User: The target is a thioredoxin-like protein from Denvervirus.

Target sequence: MKVIVYSRNKCMQCKMMKNFFNGLKIPFQEVNVDEDEVGMNELKMLGFQSVPVTHIVNEEGHHWIKGFAPHKVKDAMKL

Starting nanobody, numbered sequentially: QVQLQESGGGLVQAGGSLRLSCAASGGTSSILYMGWFRQAPGKEREFVAASHSVIDSTYYADSVRGRFTISRDNAKNTVYLEMNSLKPEDTAVYYCAASEFGGFFGLPPGRYAFWGQGTQVTVSS

The predicted pose of the binder on its target:
Amino acid sequence: MKVIVYSRNKCMQCKMMKNFFNGLKIPFQEVNVDEDEVGMNELKMLGFQSVPVTHIVNEEGHHWIKGFAPHKVKDAMKL
Amino acid sequence: QVQLQESGGGLVQAGGSLRLSCAASGGTSSILYMGWFRQAPGKEREFVAASHSVIDSTYYADSVRGRFTISRDNAKNTVYLEMNSLKPEDTAVYYCAASEFGGFFGLPPGRYAFWGQGTQVTVSS
């Protein structure tokens, strides 16, 4: 299981999503698109125009979840 | 562990072409980037090209842009480097590498945790 949170500076929903993972003690990579041009291009190529986006890699494959959506994230993680 | 196996290196005349292959095996589902680095004698290992494993994003060093093409076959967990218009300056050991990180792919070795053994490419004048 791999978790990546795409974020940017001054983003309340990004902070909320990170706090959700930190509260559950779930490790994740943060990709700050204000500092990471490659990360920004990843979101653009996937058709996302805003952050947060949570990328989950599990046995079923790749899942991208837009916005602050802890219920959808838990479903993708089978929690 | 992820294992990477390169093939396709060799000796070629300047202006010629080679195609390198890198097959990944063992726990590959979390690989987000696969690509190529090279190291010439007496020089630092340098980035050549990388491909995202899921989306259609590719990146090239300026020195190879327009001459080299990276592509992938996800069913085989394999990436290819088609090298055209080869120059003597392209002579190096070419390494396949893989990263489980999103975003920056050329950062310190921790971003590319898996490496092949390398394949020699020699371009004669």

All structures and binding effects here are a model's predictions, not measurements.

What does V to W at position 54 do?

Advisor: It is predicted to diminish binding. In CDR2, V54 rests against target H62 and W64. Tryptophan adds a hydrogen bond to H62 but loses W64, and binder L32 leaves target H55. The ring may be too bulky here, and the starting design remains the reference.

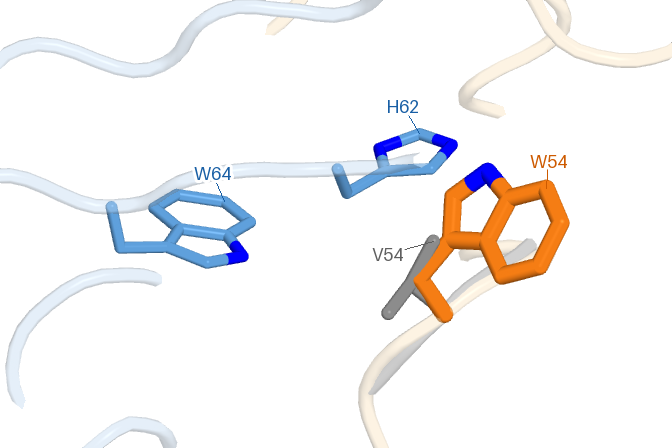
V to W at 54 beside target H62 and W64, with the old side chain gray, the new orange and the target blue. In every panel, a dashed line is a polar contact in that particular model; the description keeps to bonds found in a majority of the models.

User: What about S to A at 30, I to A at 55 and Y to H at 59?

Advisor: Together they are computed to be very unfavorable. CDR1 position 30 only grazes target V57 either way. In CDR2, alanine keeps target E42 and L46 but cannot reach M45, while histidine keeps V38 but drops the hydrogen bond to N41. Either loss could matter.

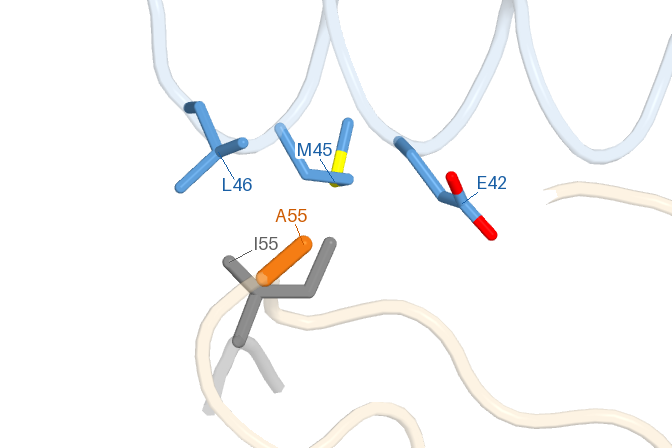
I to A at 55, with target E42, M45 and L46.

User: And G to A at 102?

Advisor: This replacement is predicted to boost binding. The CDR3 backbone still bonds to target Q29, and the added methyl group meets I4, probably filling a small hydrophobic gap. This design becomes the reference.

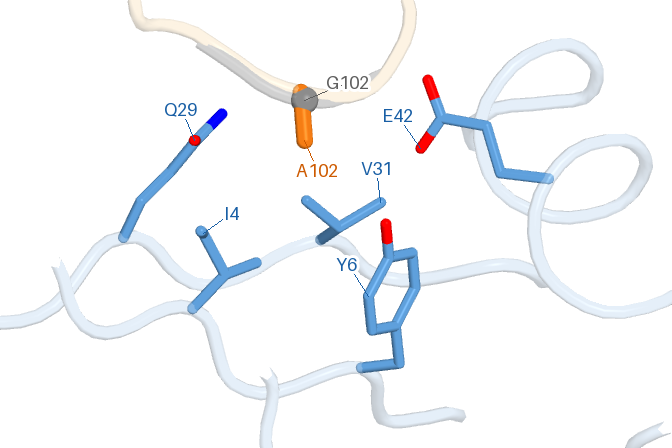
G to A at 102, with target I4, Q29 and V31.

User: How about Y to S at 59, A to P at 102 and F to M at 104?

Advisor: They are predicted to destabilize the complex greatly. Serine gives up tyrosine's contacts with target V38 and N41. Proline touches I4, Q29 and V31 but, lacking an amide hydrogen, loses the backbone bond to Q29. Methionine, also in CDR3, keeps D36 and adds V38, apparently without compensating.

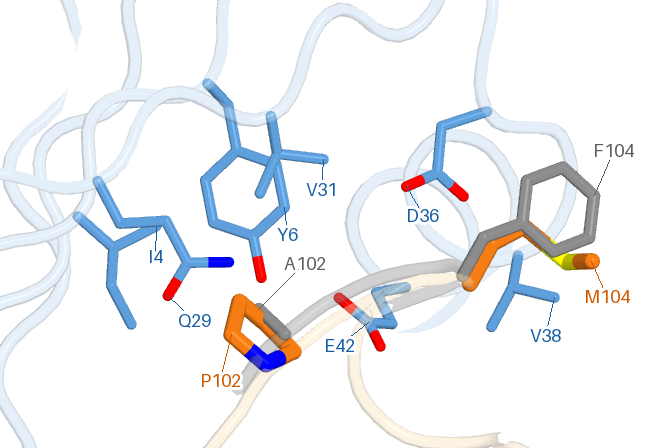
A to P at 102 and F to M at 104, with target I4, Q29, D36 and V38.

User: What of I to H at 55, F to I at 104 and F to H at 105?

Advisor: Predicted binding diminishes sharply. Binder H55 keeps only target L46, losing E42 and M45. Isoleucine loses the packing and backbone bond at D36, and position 105 loses its faint touch on Q29. CDR2 and CDR3 both shed contacts, so the cause may be shared.

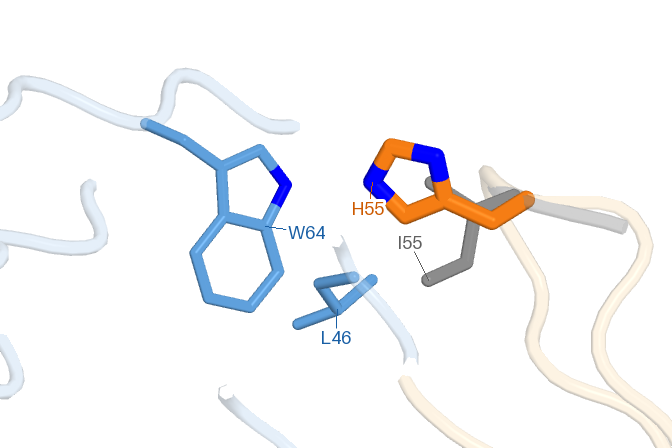
I to H at 55 near target L46 and W64, with the old binder overlaid on the new pose.

User: Y to F at 33, I to E at 55 and F to W at 104?

Advisor: The combination is computed to be highly unfavorable, and the model cannot place the binder reliably. Phenylalanine lacks the hydroxyl with which Y33, in CDR1, presumably bonds to target E42. Glutamate at 55 could also repel E42.

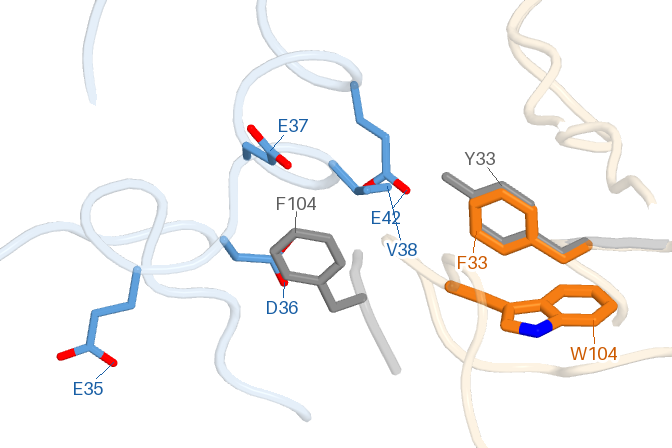
F to W at 104 and Y to F at 33, overlaid on the earlier pose near target D36 and E42.

User: What does Y to T at 33 do alone?

Advisor: It is predicted to destabilize the complex severely. Tyrosine both packs against and hydrogen-bonds to target E42, whereas threonine holds no lasting contact and the binder sits differently. This suggests Y33 anchors the pose.

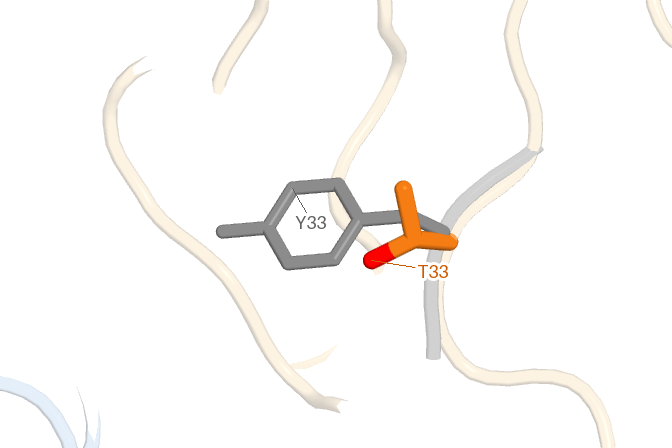
Y to T at 33, with the old binder overlaid on the new pose and no target residue near enough to draw.

User: And Y to T at 33 with F to L at 101 and A to V at 102?

Advisor: Again, predicted binding falls steeply. No dependable pose emerges, so the fate of the CDR3 contacts with target I4 and Q29 is unclear. Losing Y33 could suffice to explain the result.

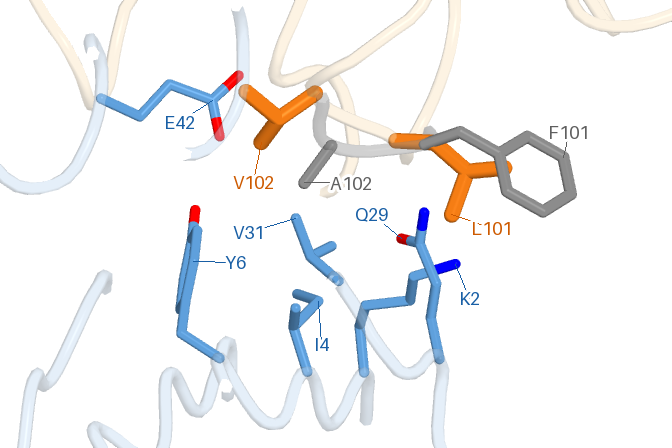
A to V at 102 and F to L at 101, overlaid on the earlier pose near target I4 and Q29.

User: What about F to G at 101, A to G at 102 and G to S at 103?

Advisor: These are computed to be strongly unfavorable. The glycines lose packing against target Q29 and I4, and the Q29 backbone bond disappears. New bonds form to K2 and D36, but position 103 releases E42. CDR1 gains contacts with target H62 and W64 as binder V54 loses them, suggesting that a looser CDR3 lets the interface shift.

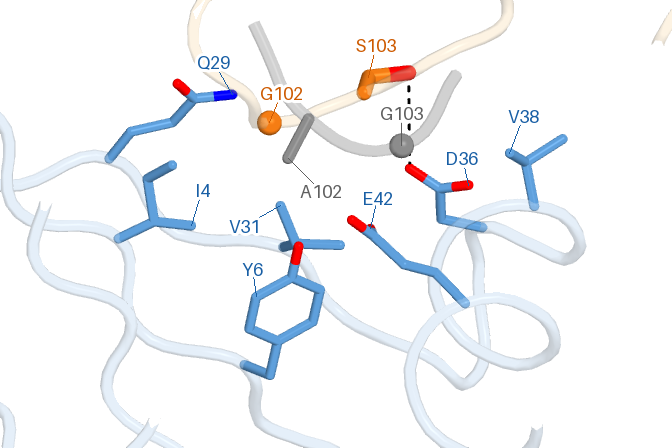
A to G at 102 and G to S at 103, with target I4, Q29, D36 and E42.

User: I to L at 55, G to A at 103 and F to M at 104?

Advisor: The complex is predicted to be much less stable. Leucine loses target M45, while alanine adds V31 and methionine adds V38, both keeping their backbone bonds. The contacts explain little, though isoleucine's shape or glycine's flexibility may matter.

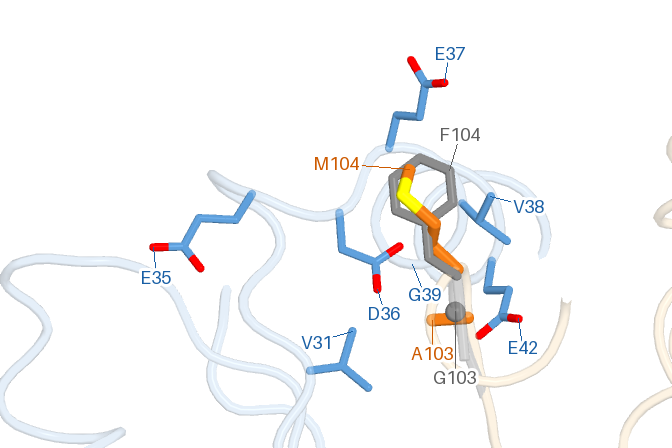
G to A at 103 and F to M at 104, with target V31, D36, V38 and E42.

User: How do Y to W at 33, S to R at 57 and F to M at 101 fare?

Advisor: They are predicted to diminish binding considerably. Tryptophan still bonds to target E42 but packs against V38 instead. In CDR2, arginine loses serine's hydrogen bond to N41, while methionine retains Q29. The weaker grip on this target helix is a plausible cause.

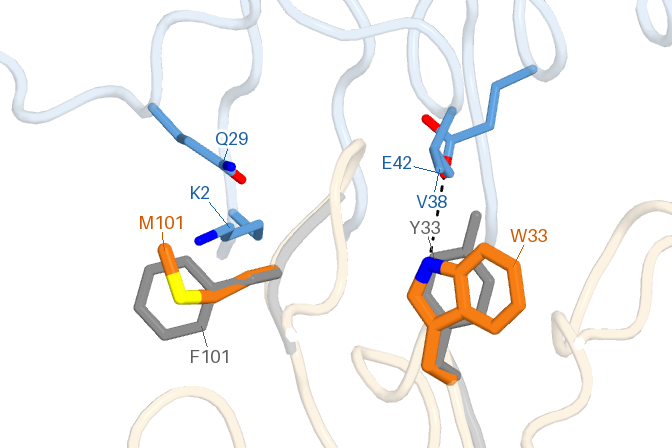
Y to W at 33 and F to M at 101, with target Q29, V38 and E42.

User: And L to F at 32, F to V at 101 and F to W at 104?

Advisor: The computed effect is very unfavorable. In CDR1, L32 only skims the target, whereas phenylalanine presses against I4, H55, V57 and H62. Tryptophan adds V38, but valine scarcely reaches Q29. Crowding or that lost packing might outweigh the additions.

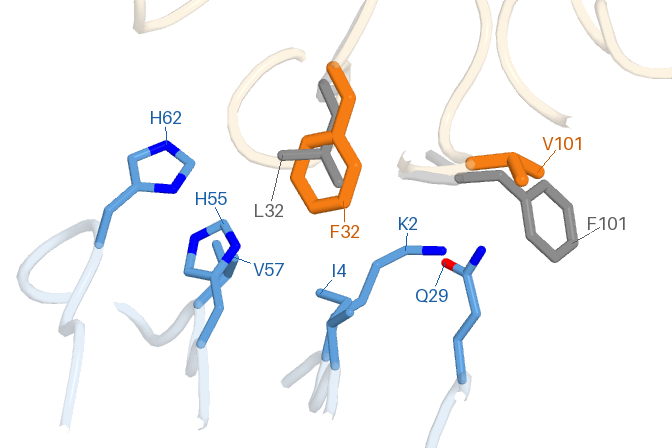
L to F at 32 and F to V at 101, with target I4, Q29, H55, V57 and H62.

User: What about V to L at 54, F to L at 101 and F to K at 105?

Advisor: Predicted binding is essentially unchanged, so the reference stays. The leucines preserve packing against target H62, W64 and Q29, and position 105 remains peripheral. Binder S29 gains a backbone bond to H62, without evident net benefit.

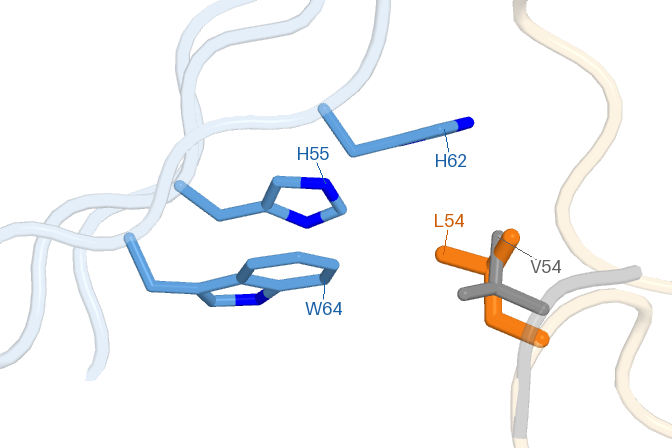
V to L at 54, with target H55, H62 and W64.

User: L to R at 32?

Advisor: This is predicted to destabilize the complex greatly, leaving no trustworthy pose. Leucine lies lightly against target I4, H55 and H62, a largely nonpolar patch that probably cannot accommodate a long, charged side chain.

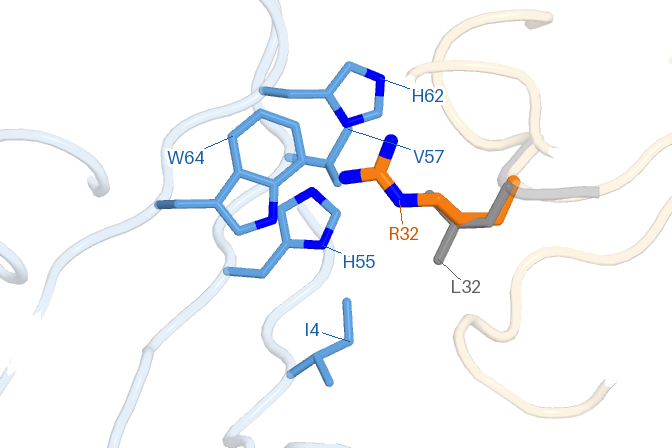
L to R at 32, overlaid on the earlier pose near target I4, H55 and H62.

User: L to I at 32, Y to V at 33 and Y to F at 59?

Advisor: The set is computed to be highly unfavorable, with the binder's placement uncertain. Neither valine nor phenylalanine can reproduce the tyrosines' side-chain hydrogen bonds, presumably those holding target E42 and N41. Isoleucine's share cannot be separated.

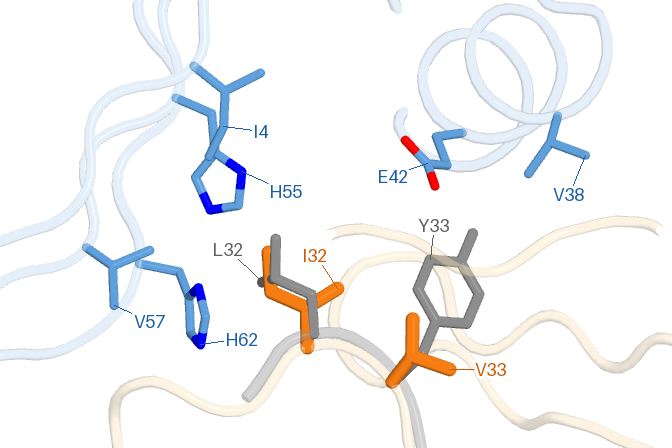
L to I at 32 and Y to V at 33, overlaid on the earlier pose near target I4 and E42.

User: What follows from V to L at 54, F to T at 104 and P to R at 108?

Advisor: They are predicted to stabilize the complex, and this design becomes the reference. Leucine keeps target H62 and W64, and binder S29 again bonds to H62. Threonine retains the backbone bond to D36, replaces ring packing with another hydrogen bond there, and meets V38. CDR3 position 108 stays out of contact. A hydroxyl suits aspartate, making threonine a plausible but unproven contributor.

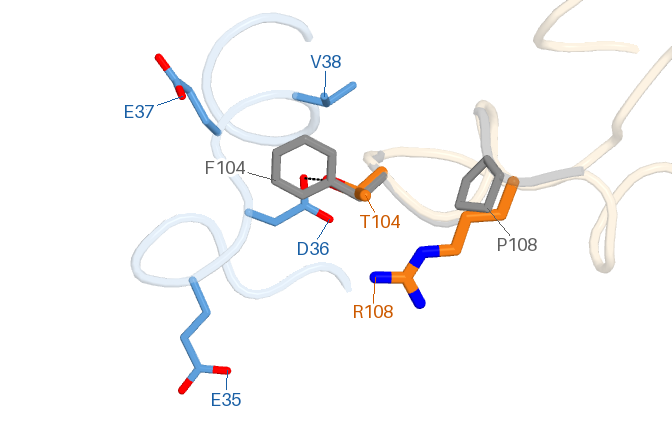
F to T at 104 and P to R at 108, with target D36 and V38.

User: And S to L at 29, F to A at 105 and G to S at 110?

Advisor: These are predicted to boost binding and are carried forward. In CDR1, binder position 29 keeps its backbone bond to target H62. In CDR3, position 105 still just brushes target Q29, and 110 stays clear. The unchanged contacts do not explain the gain.

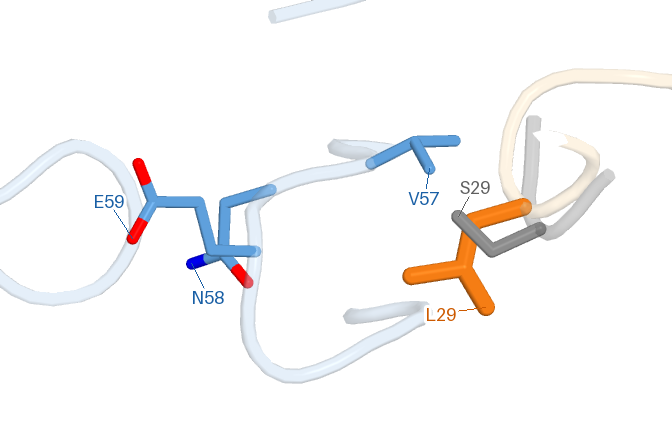
S to L at 29, with target V57, N58 and E59.

User: Which design is best overall, and what does this target want?

Advisor: The design just described is predicted to bind far better than the start, with a confidently modelled interface. It carries L29, L54, A102, T104, A105, R108 and S110.

Its sequence: QVQLQESGGGLVQAGGSLRLSCAASGGTLSILYMGWFRQAPGKEREFVAASHSLIDSTYYADSVRGRFTISRDNAKNTVYLEMNSLKPEDTAVYYCAASEFAGTAGLRPSRYAFWGQGTQVTVSS

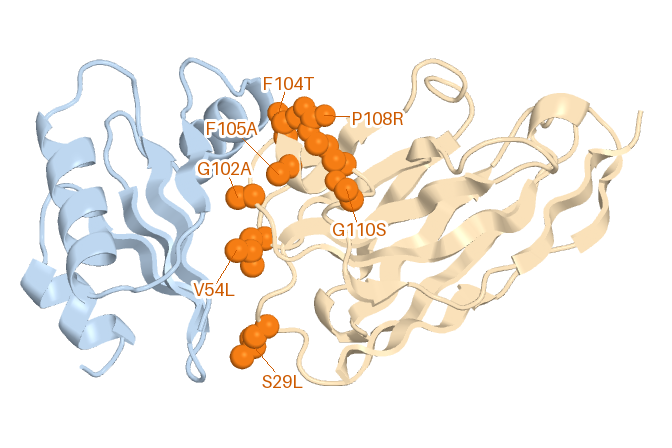
The final complex, with the target pale blue, the binder pale orange and changed side chains as orange spheres.

Along the target's helix, the predictions favor binder Y33 anchoring E42, I55 covering M45 and L46, and S57 and Y59 hydrogen-bonding to N41. Medium aliphatic side chains suit position 54, beside target H62 and W64. In CDR3, they favor a sizable hydrophobe at 101 against target Q29, alanine at 102 against I4, glycine at 103 by E42 and threonine at 104 by D36, with backbone bonds intact.

The clearest things to avoid are a short side chain at 33, arginine at 32 and tryptophan at 54. Preferences at 55, 57, 59, 101, 103 and 104 are more tentative, because those positions change only in combination.